# Fitting a nanobody to an ArsR/SmtB family transcription factor

This site on an ArsR/SmtB family transcription factor from Micrococcaceae poses a mixed chemical problem. Aromatic and small nonpolar residues lie close to positively charged lysines and arginines, spread over helices and loops. A binder has to cover the greasy surface while accommodating charges that are costly to remove from water.

Target sequence: MVSPIRIVQTWPQEVDMALSAFGNPARLEVLCFLHDHGPSYFGNILEGVGSSPSSLARTLKFLEQDLGVITGDVPLGERKGRAPRYSLNEDKVRKAINGLRTRLLD

Starting nanobody (VHH) sequence: QVQLVESGGGLVQPGGSLRLSCAASGFTFGVADMNWYRQVPGQGLEWVTSIDLIDDTEYADSVKGRFTVSRDNPKSTVSLQMNSLKPEDTGVYYCMALDLLRGGLRHWGQGTQVTVSS

In silico complex, binder last:
Amino acid sequence: MVSPIRIVQTWPQEVDMALSAFGNPARLEVLCFLHDHGPSYFGNILEGVGSSPSSLARTLKFLEQDLGVITGDVPLGERKGRAPRYSLNEDKVRKAINGLRTRLLD
Amino acid sequence: QVQLVESGGGLVQPGGSLRLSCAASGFTFGVADMNWYRQVPGQGLEWVTSIDLIDDTEYADSVKGRFTVSRDNPKSTVSLQMNSLKPEDTGVYYCMALDLLRGGLRHWGQGTQVTVSS
Repeated sequence: MVSPIRIVQTWPQEVDMALSAFGNPARLEVLCFLHDHGPSYFGNILEGVGSSPSSLARTLKFLEQDLGVITGDVPLGERKGRAPRYSLNEDKVRKAINGLRTRLLD
Repeated sequence: QVQLVESGGGLVQPGGSLRLSCAASGFTFGVADMNWYRQVPGQGLEWVTSIDLIDDTEYADSVKGRFTVSRDNPKSTVSLQMNSLKPEDTGVYYCMALDLLRGGLRHWGQGTQVTVSS
């Protein structure tokens, strides 16, 4: 017998972004690394986080392509054999944090 | 010592097919993005296609739908299936590895000639 998930929440976009970016320890670890170290290549991030190379590649793509909470200095679709440095997108992170604050406290 | 060795080039008629292969050694293949470039006579290098370490691919508009890149991490190889070849595809095809552990250092092969002619 399997109990179905009974409640499906539809969240504001900023709250969804926060849940996706911050609610996963591996994703949060990358965001914190970039905050602490600034613009970084894949290999630098890999040495500083606990993820395997393939897991990190998937995490970086999700954070950049789907959420936009990080950015590469070479845009997606234009890399053509170039390695980007990744940076935290502070504006997007602030919006996600503010979305949580508003929903929970305001 | 890093080595990239391309093979599979040759002479083919328009509309034909070729499969290029690139054998890699001397770096961590599984943490590299793999690329194909070509040198058209009298012009600079042209990017053709990329396949990243998690098998996501990108193609130049001129080859999309005709070329397919793939990689085999256990064998440290990348392949380029080229179908519906045109005279404009003639050139020297180079394999390039973007070494993500070394800041994106680029490793190049020696190239293999592809000639599409009647």

All structures and outcomes here come from computation, not from experiment. Numbering runs sequentially along each chain and follows no antibody scheme.

In the starting model, the binder's CDR2 lays L53 and I54 against a target helix, while its D52 and D56 form salt bridges with target K61. In CDR3, L98 rests on target R82 and A83, and L100 meets target F42 and G43. Framework residues Y37 and W47 engage target K80.

Each step makes one swap in the parent, meaning the best binder design so far.

## Step 1: E58V

Q: Describe the change in predicted affinity resulting from E58V.

A: Predicted affinity falls sharply. In the parent, E58 of CDR2 lies against target G77, whereas the valine variant cannot be placed reliably on the target. Glutamate may suit this basic target loop better than a short nonpolar side chain, but there are no dependable new contacts to compare. The parent stays.

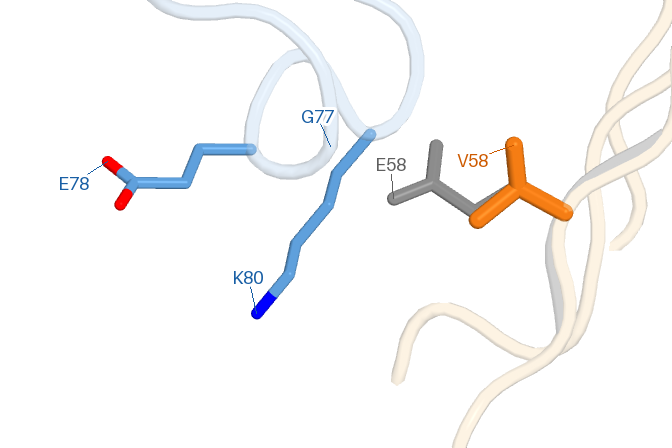
E58V, laid onto the parent's pose near target G77, E78 and K80, with the old side chain gray, the new one orange and target residues blue. In every panel, a dashed line is a polar contact in that particular model; the text follows the consensus of the predictions, so the two can differ.

## Step 2: R106K

Q: Is the R106K variant a weaker or stronger partner for the target?

A: Apparently neither, by prediction. Arginine and lysine at this CDR3 position both merely graze target G81. The swap preserves the charge and a marginal contact, and it is not kept.

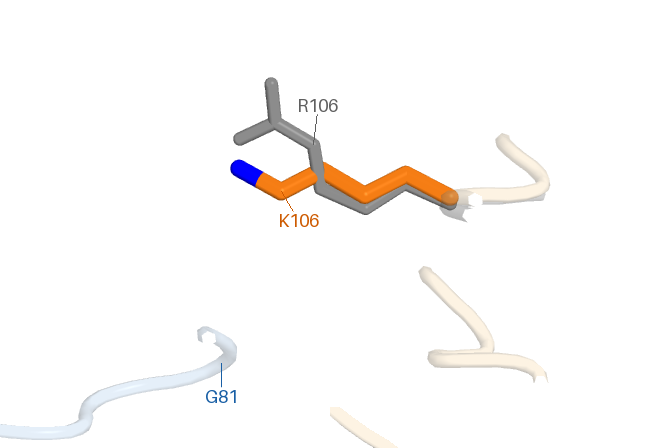
R106K beside target G81.

## Step 3: G103S

Q: Could you say whether G103S tends to improve or spoil binding?

A: It seems to do neither in the model. Glycine in CDR3 hardly reaches target Y41, while serine settles against it. That added contact evidently brings little by itself, so the parent is unchanged.

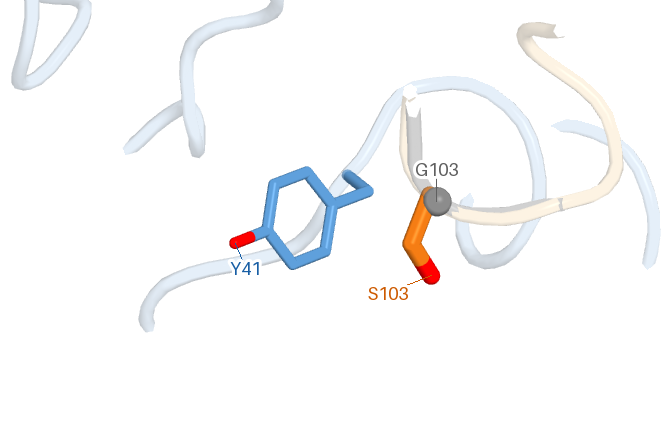
G103S beside target Y41.

## Step 4: I54Q

Q: How does predicted affinity change with I54Q?

A: It falls. I54 of CDR2 spans target S54, A57, R58 and K61. Glutamine keeps target A57 and R58 and hydrogen-bonds to K61, but leaves S54, and binder L53 shifts from target P53 to F42. New contacts farther away, including a salt bridge from binder E58 to target K80, do not compensate. This helix face probably prefers nonpolar cover, and isoleucine stays.

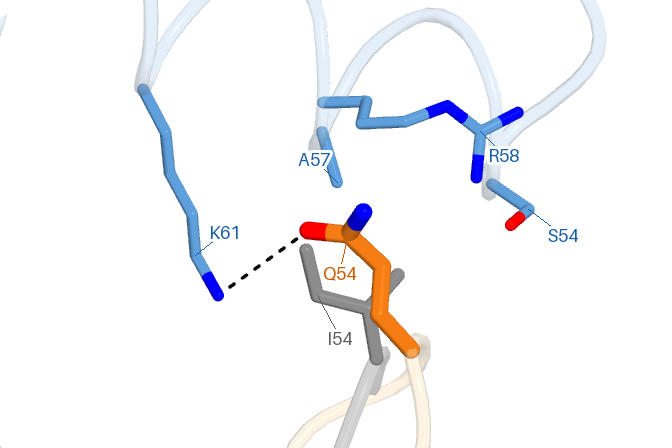
I54Q with target S54, A57, R58 and K61.

## Step 5: L98Q

Q: Does L98Q make a weaker or stronger partner?

A: Weaker, the prediction suggests. Leucine in CDR3 rests on target R82 and A83. Glutamine instead touches target K80 and hydrogen-bonds to the backbone of target R79, while binder E58 and R106 gain contacts with the same loop. The new hydrogen bond may not repay the cost of taking an amide out of water. The swap is dropped.

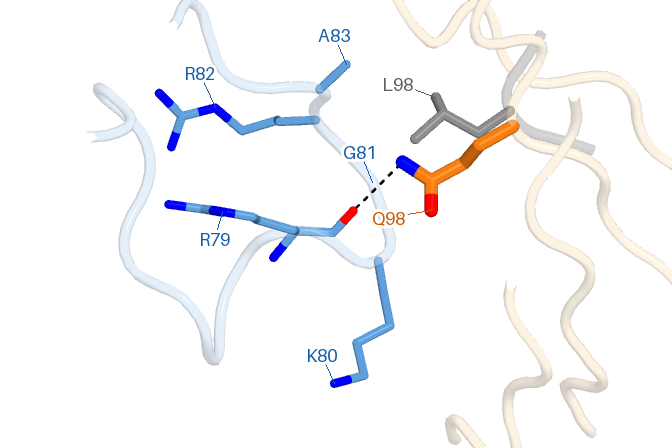
L98Q at the target loop from R79 to A83.

## Step 6: D52P

Q: Does D52P tend to improve or spoil binding?

A: It spoils predicted binding badly. D52 of CDR2 forms a salt bridge with target K61, whereas proline makes no lasting target contact. Its neighbours rearrange too: binder L53 loses target P53, binder I54 loses target S54 and R58, and both move onto target F42. The lost charge and a constrained backbone could each contribute. The parent stands.

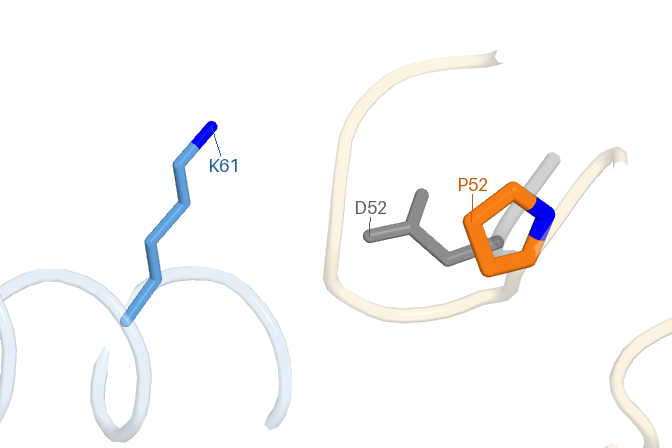
D52P near target K61.

## Step 7: L53T

Q: Describe what L53T does to predicted affinity.

A: Predicted affinity falls. Leucine in CDR2 covers target P53 and A57, but threonine only brushes A57. At target K80, binder Y37 loses its hydrogen bond to the backbone and binder E58 gains a salt bridge. Threonine is probably too short and polar for the proline and alanine patch, so leucine remains.

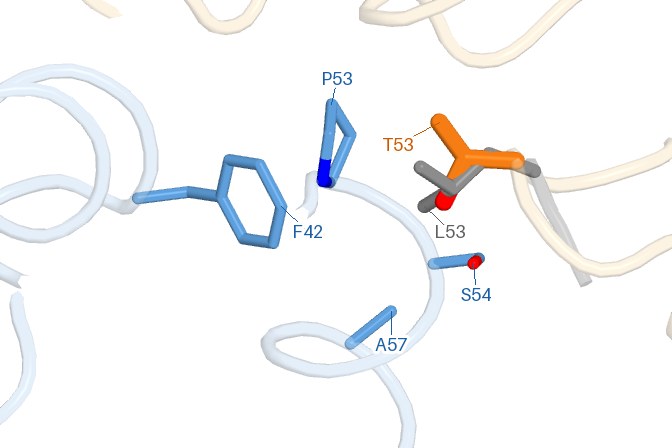
L53T with target F42, P53, S54 and A57.

## Step 8: L98F

Q: Is the L98F variant a weaker or stronger partner?

A: Much weaker, it appears from the model. Phenylalanine retains leucine's contacts with target R82 and A83 and adds G81. Binder E58 and R106 gain contacts, while binder Y37 loses its hydrogen bond. The contacts alone do not explain so large a drop, though a rigid, bulky ring may fit this loop poorly. The swap is discarded.

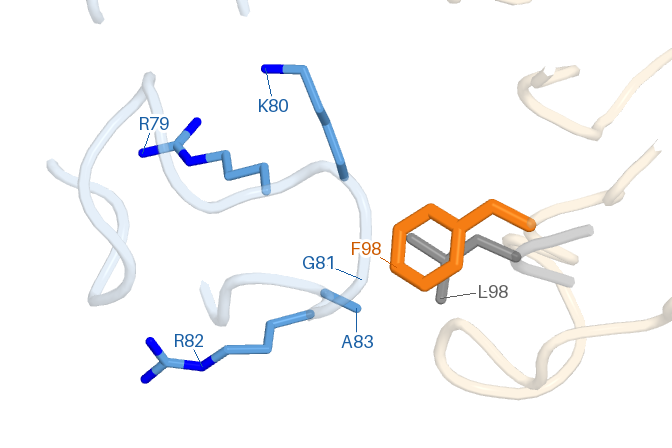
L98F at the target loop from R79 to A83.

## Step 9: L98K

Q: Would you expect L98K to improve or spoil binding?

A: It is predicted to spoil it severely. Lysine hydrogen-bonds to the backbone of target R79 and R82 and still leans on R82, but gives up target A83. The surrounding contacts shift as they do with phenylalanine. A positive charge beside an already basic loop is a plausible liability. The parent keeps leucine.

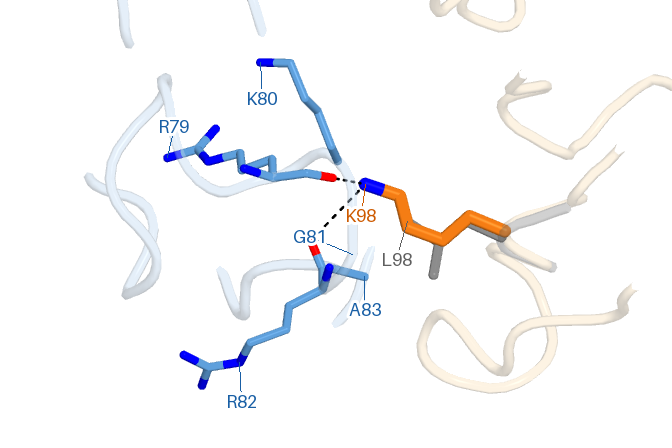
L98K with target R79, K80, G81, R82 and A83.

## Step 10: S50Y

Q: What happens to predicted affinity with S50Y?

A: It holds steady. Serine in CDR2 skims target K80 and G81, while tyrosine lies against K80. Binder L53 picks up target F42, and binder Y37 loses its hydrogen bond. Gains and losses may cancel, and the swap is not carried forward.

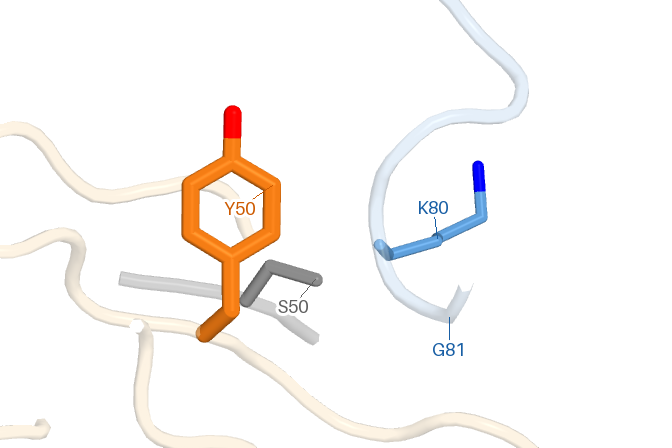
S50Y near target K80 and G81.

## Step 11: T28P

Q: Is the nanobody a weaker or stronger partner with T28P?

A: Apparently neither, as modelled. Neither residue at this CDR1 position holds a contact with the target, which may be why proline is tolerated. Binder L53 gains target F42 without evident benefit. The parent stays.

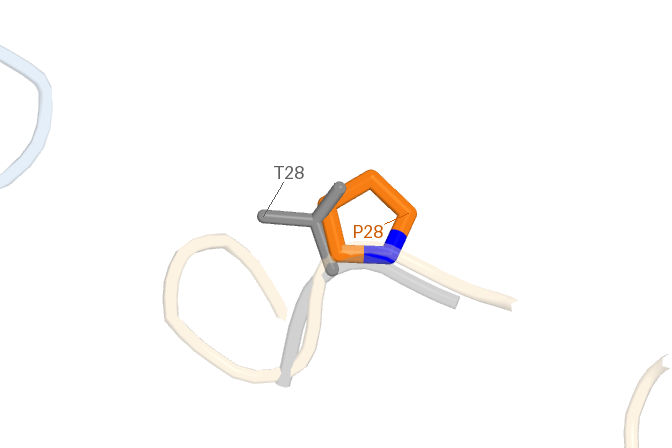
T28P, with no target residue close enough to be drawn.

## Step 12: L98H

Q: Could you say whether L98H tends to improve or spoil binding?

A: It greatly spoils computed binding. Histidine sits on target G81 and R82, where leucine covers R82 and A83, and binder R106 also settles on target G81. A flat, polar ring seems a poor substitute for a branched aliphatic side chain here. The swap is dropped.

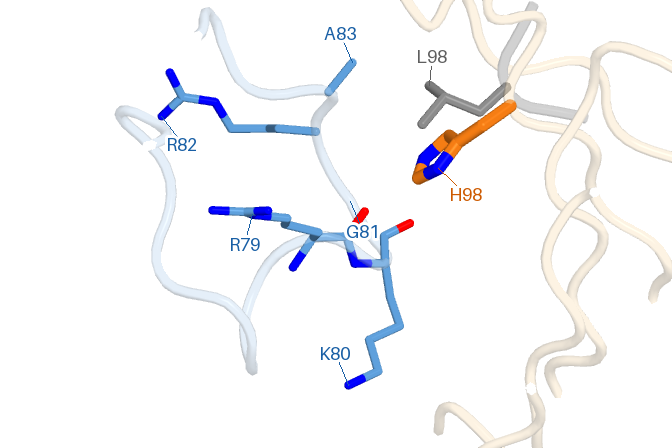
L98H at the target loop from R79 to A83.

## Step 13: I54E

Q: Describe the change in predicted affinity resulting from I54E.

A: Predicted affinity falls. Glutamate forms salt bridges with target R58 and K61, yet loses isoleucine's contact with target S54. As with glutamine, binder L53 trades target P53 for F42. Nonpolar fit along this helix seems worth more than added charge pairing, so isoleucine stays.

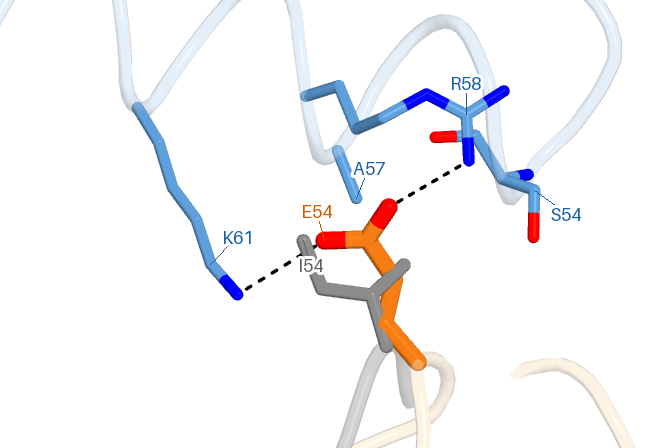
I54E with target S54, A57, R58 and K61.

## Step 14: R106Q

Q: Does R106Q make a weaker or stronger partner?

A: Neither, the prediction suggests. Glutamine gives up arginine's faint touch on target G81 along with its positive charge. Taken with the lysine result, this implies that the side chain contributes little in this parent, which is retained.

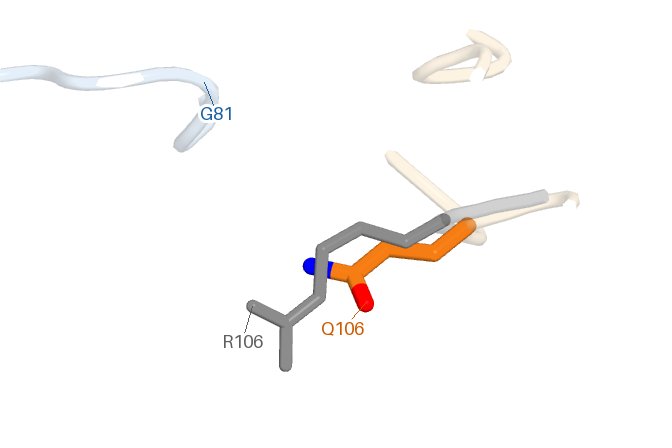
R106Q near target G81.

## Step 15: G103D

Q: Does G103D tend to improve or spoil binding?

A: It tends to improve predicted binding. Aspartate in CDR3 rests against target Y41, which glycine scarcely reaches. Serine makes that contact without benefit, so touching the ring does not explain the gain. The carboxylate may suit the nearby polar groups or the basic site, although no salt bridge appears. The G103D variant becomes the parent.

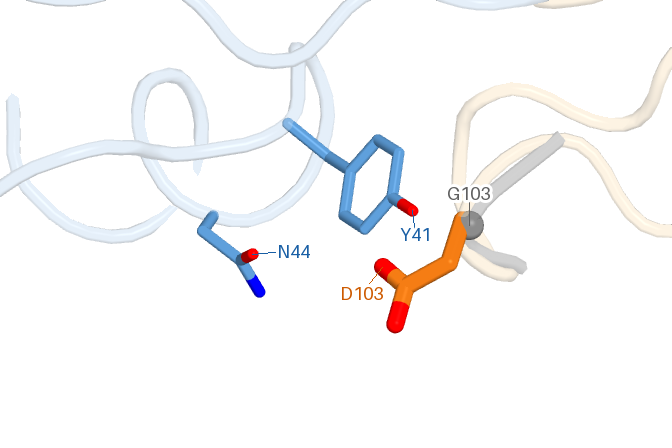
G103D with target Y41 and N44.

## Step 16: D33N

Q: How does predicted affinity change with D33N?

A: It rises. Neither aspartate nor asparagine at this CDR1 position keeps a target contact, so the effect is presumably indirect. Binder E58 gains a salt bridge with target K80, and binder R106 settles on target G81. Meanwhile, binder Y37 loses its hydrogen bond, binder M96 leaves target G81, and binder L98 leaves target A83.

The same gains occur in variants predicted to bind less well, so the contacts do not settle the cause. The new parent carries both G103D and D33N.

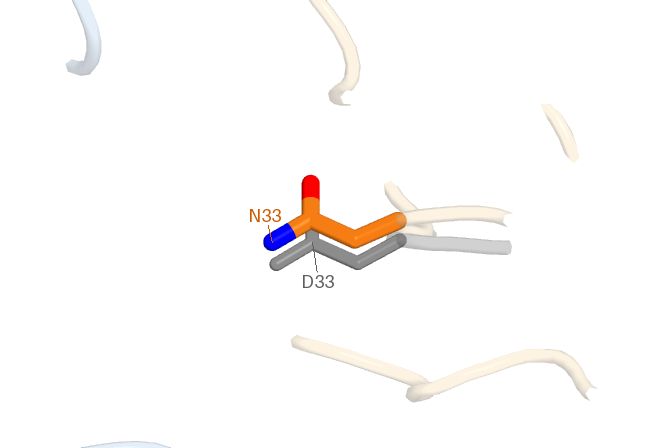
D33N, with no target residue close enough to be drawn.

## Step 17: L98Q

Q: In this parent, does L98Q make a weaker or stronger partner?

A: Weaker again, by prediction. Leucine and glutamine both contact target G81 and R82. However, binder E58 loses its salt bridge, and binder R106 moves from target G81 to R82, bringing two positive charges together. That repulsion may add to the cost of a polar residue at binder position 98. The swap is not kept.

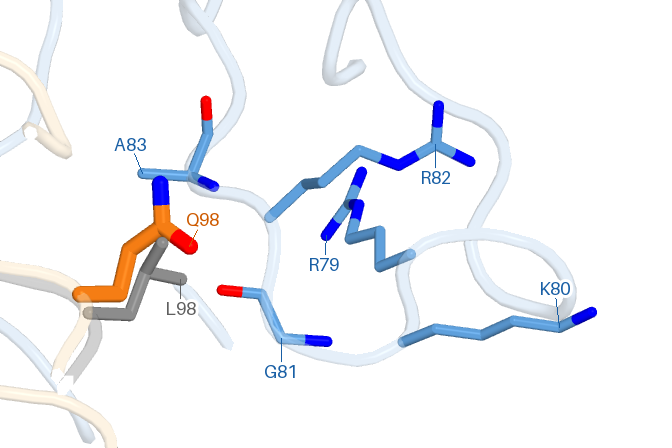
L98Q with target R79, K80, G81, R82 and A83.

## Step 18: L98P

Q: Would you expect L98P to improve or spoil binding?

A: It spoils modelled binding badly. Leucine lies on target G81 and R82, but the proline variant yields no trustworthy arrangement with the target. Proline removes a backbone hydrogen-bond donor and might distort CDR3, though no contacts are available to confirm this. The parent stands.

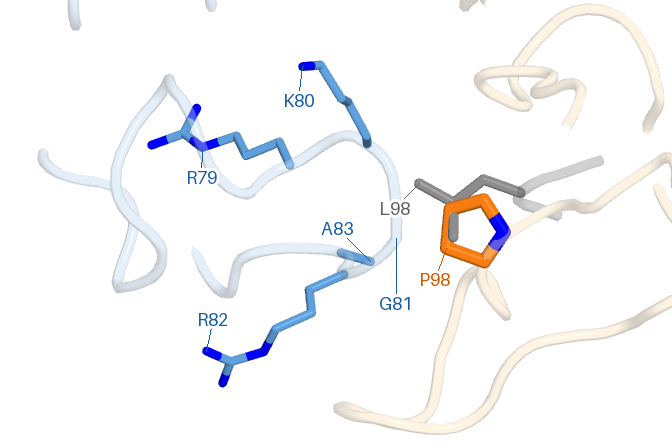
L98P at the target loop from R79 to A83.

## The resulting design

The best design overall carries D33N and G103D. It is predicted to bind better than the starting nanobody, and its interface is modelled with confidence.

Final sequence: QVQLVESGGGLVQPGGSLRLSCAASGFTFGVANMNWYRQVPGQGLEWVTSIDLIDDTEYADSVKGRFTVSRDNPKSTVSLQMNSLKPEDTGVYYCMALDLLRDGLRHWGQGTQVTVSS

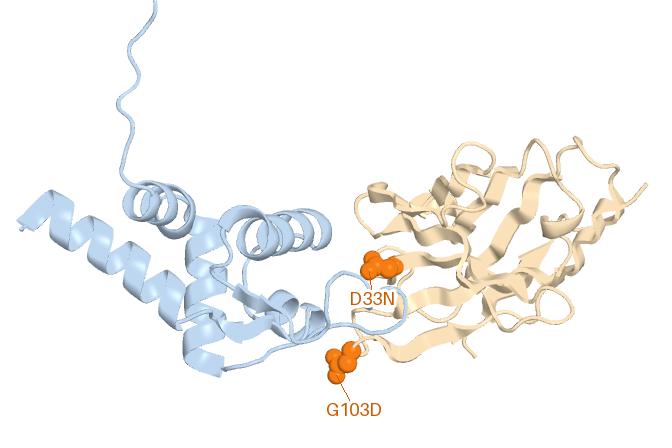
The whole final complex, with the target pale blue, the binder pale orange and the side chains from D33N and G103D as orange spheres.

## What this target wants from a binder

Along the target helix from P53 to K61, the predictions favor nonpolar side chains flanked by acids. Binder L53 and I54 supply the cover, while binder D52 and D56 pair with target K61.

At the target's basic loop, they favor leucine at binder position 98 over every replacement tried. They also favor glutamate over valine at binder position 58, which pairs with target K80 in the final model. Aspartate is preferred at binder position 103, against target Y41, and asparagine at binder position 33, despite its lack of a steady contact.

Binder V31 and L100 cover target F42, L100 also makes a backbone hydrogen bond with target G43, and binder W47 lies on target K80, but these positions are untested. The swaps tried at binder positions 28, 50 and 106 make little difference.

The predictions argue against proline at binder positions 52 and 98, polar replacements at 53 and 54, and aromatic, polar or positively charged side chains at 98. Where a swap trades one of these aliphatic side chains for a new hydrogen bond or salt bridge, predicted affinity falls.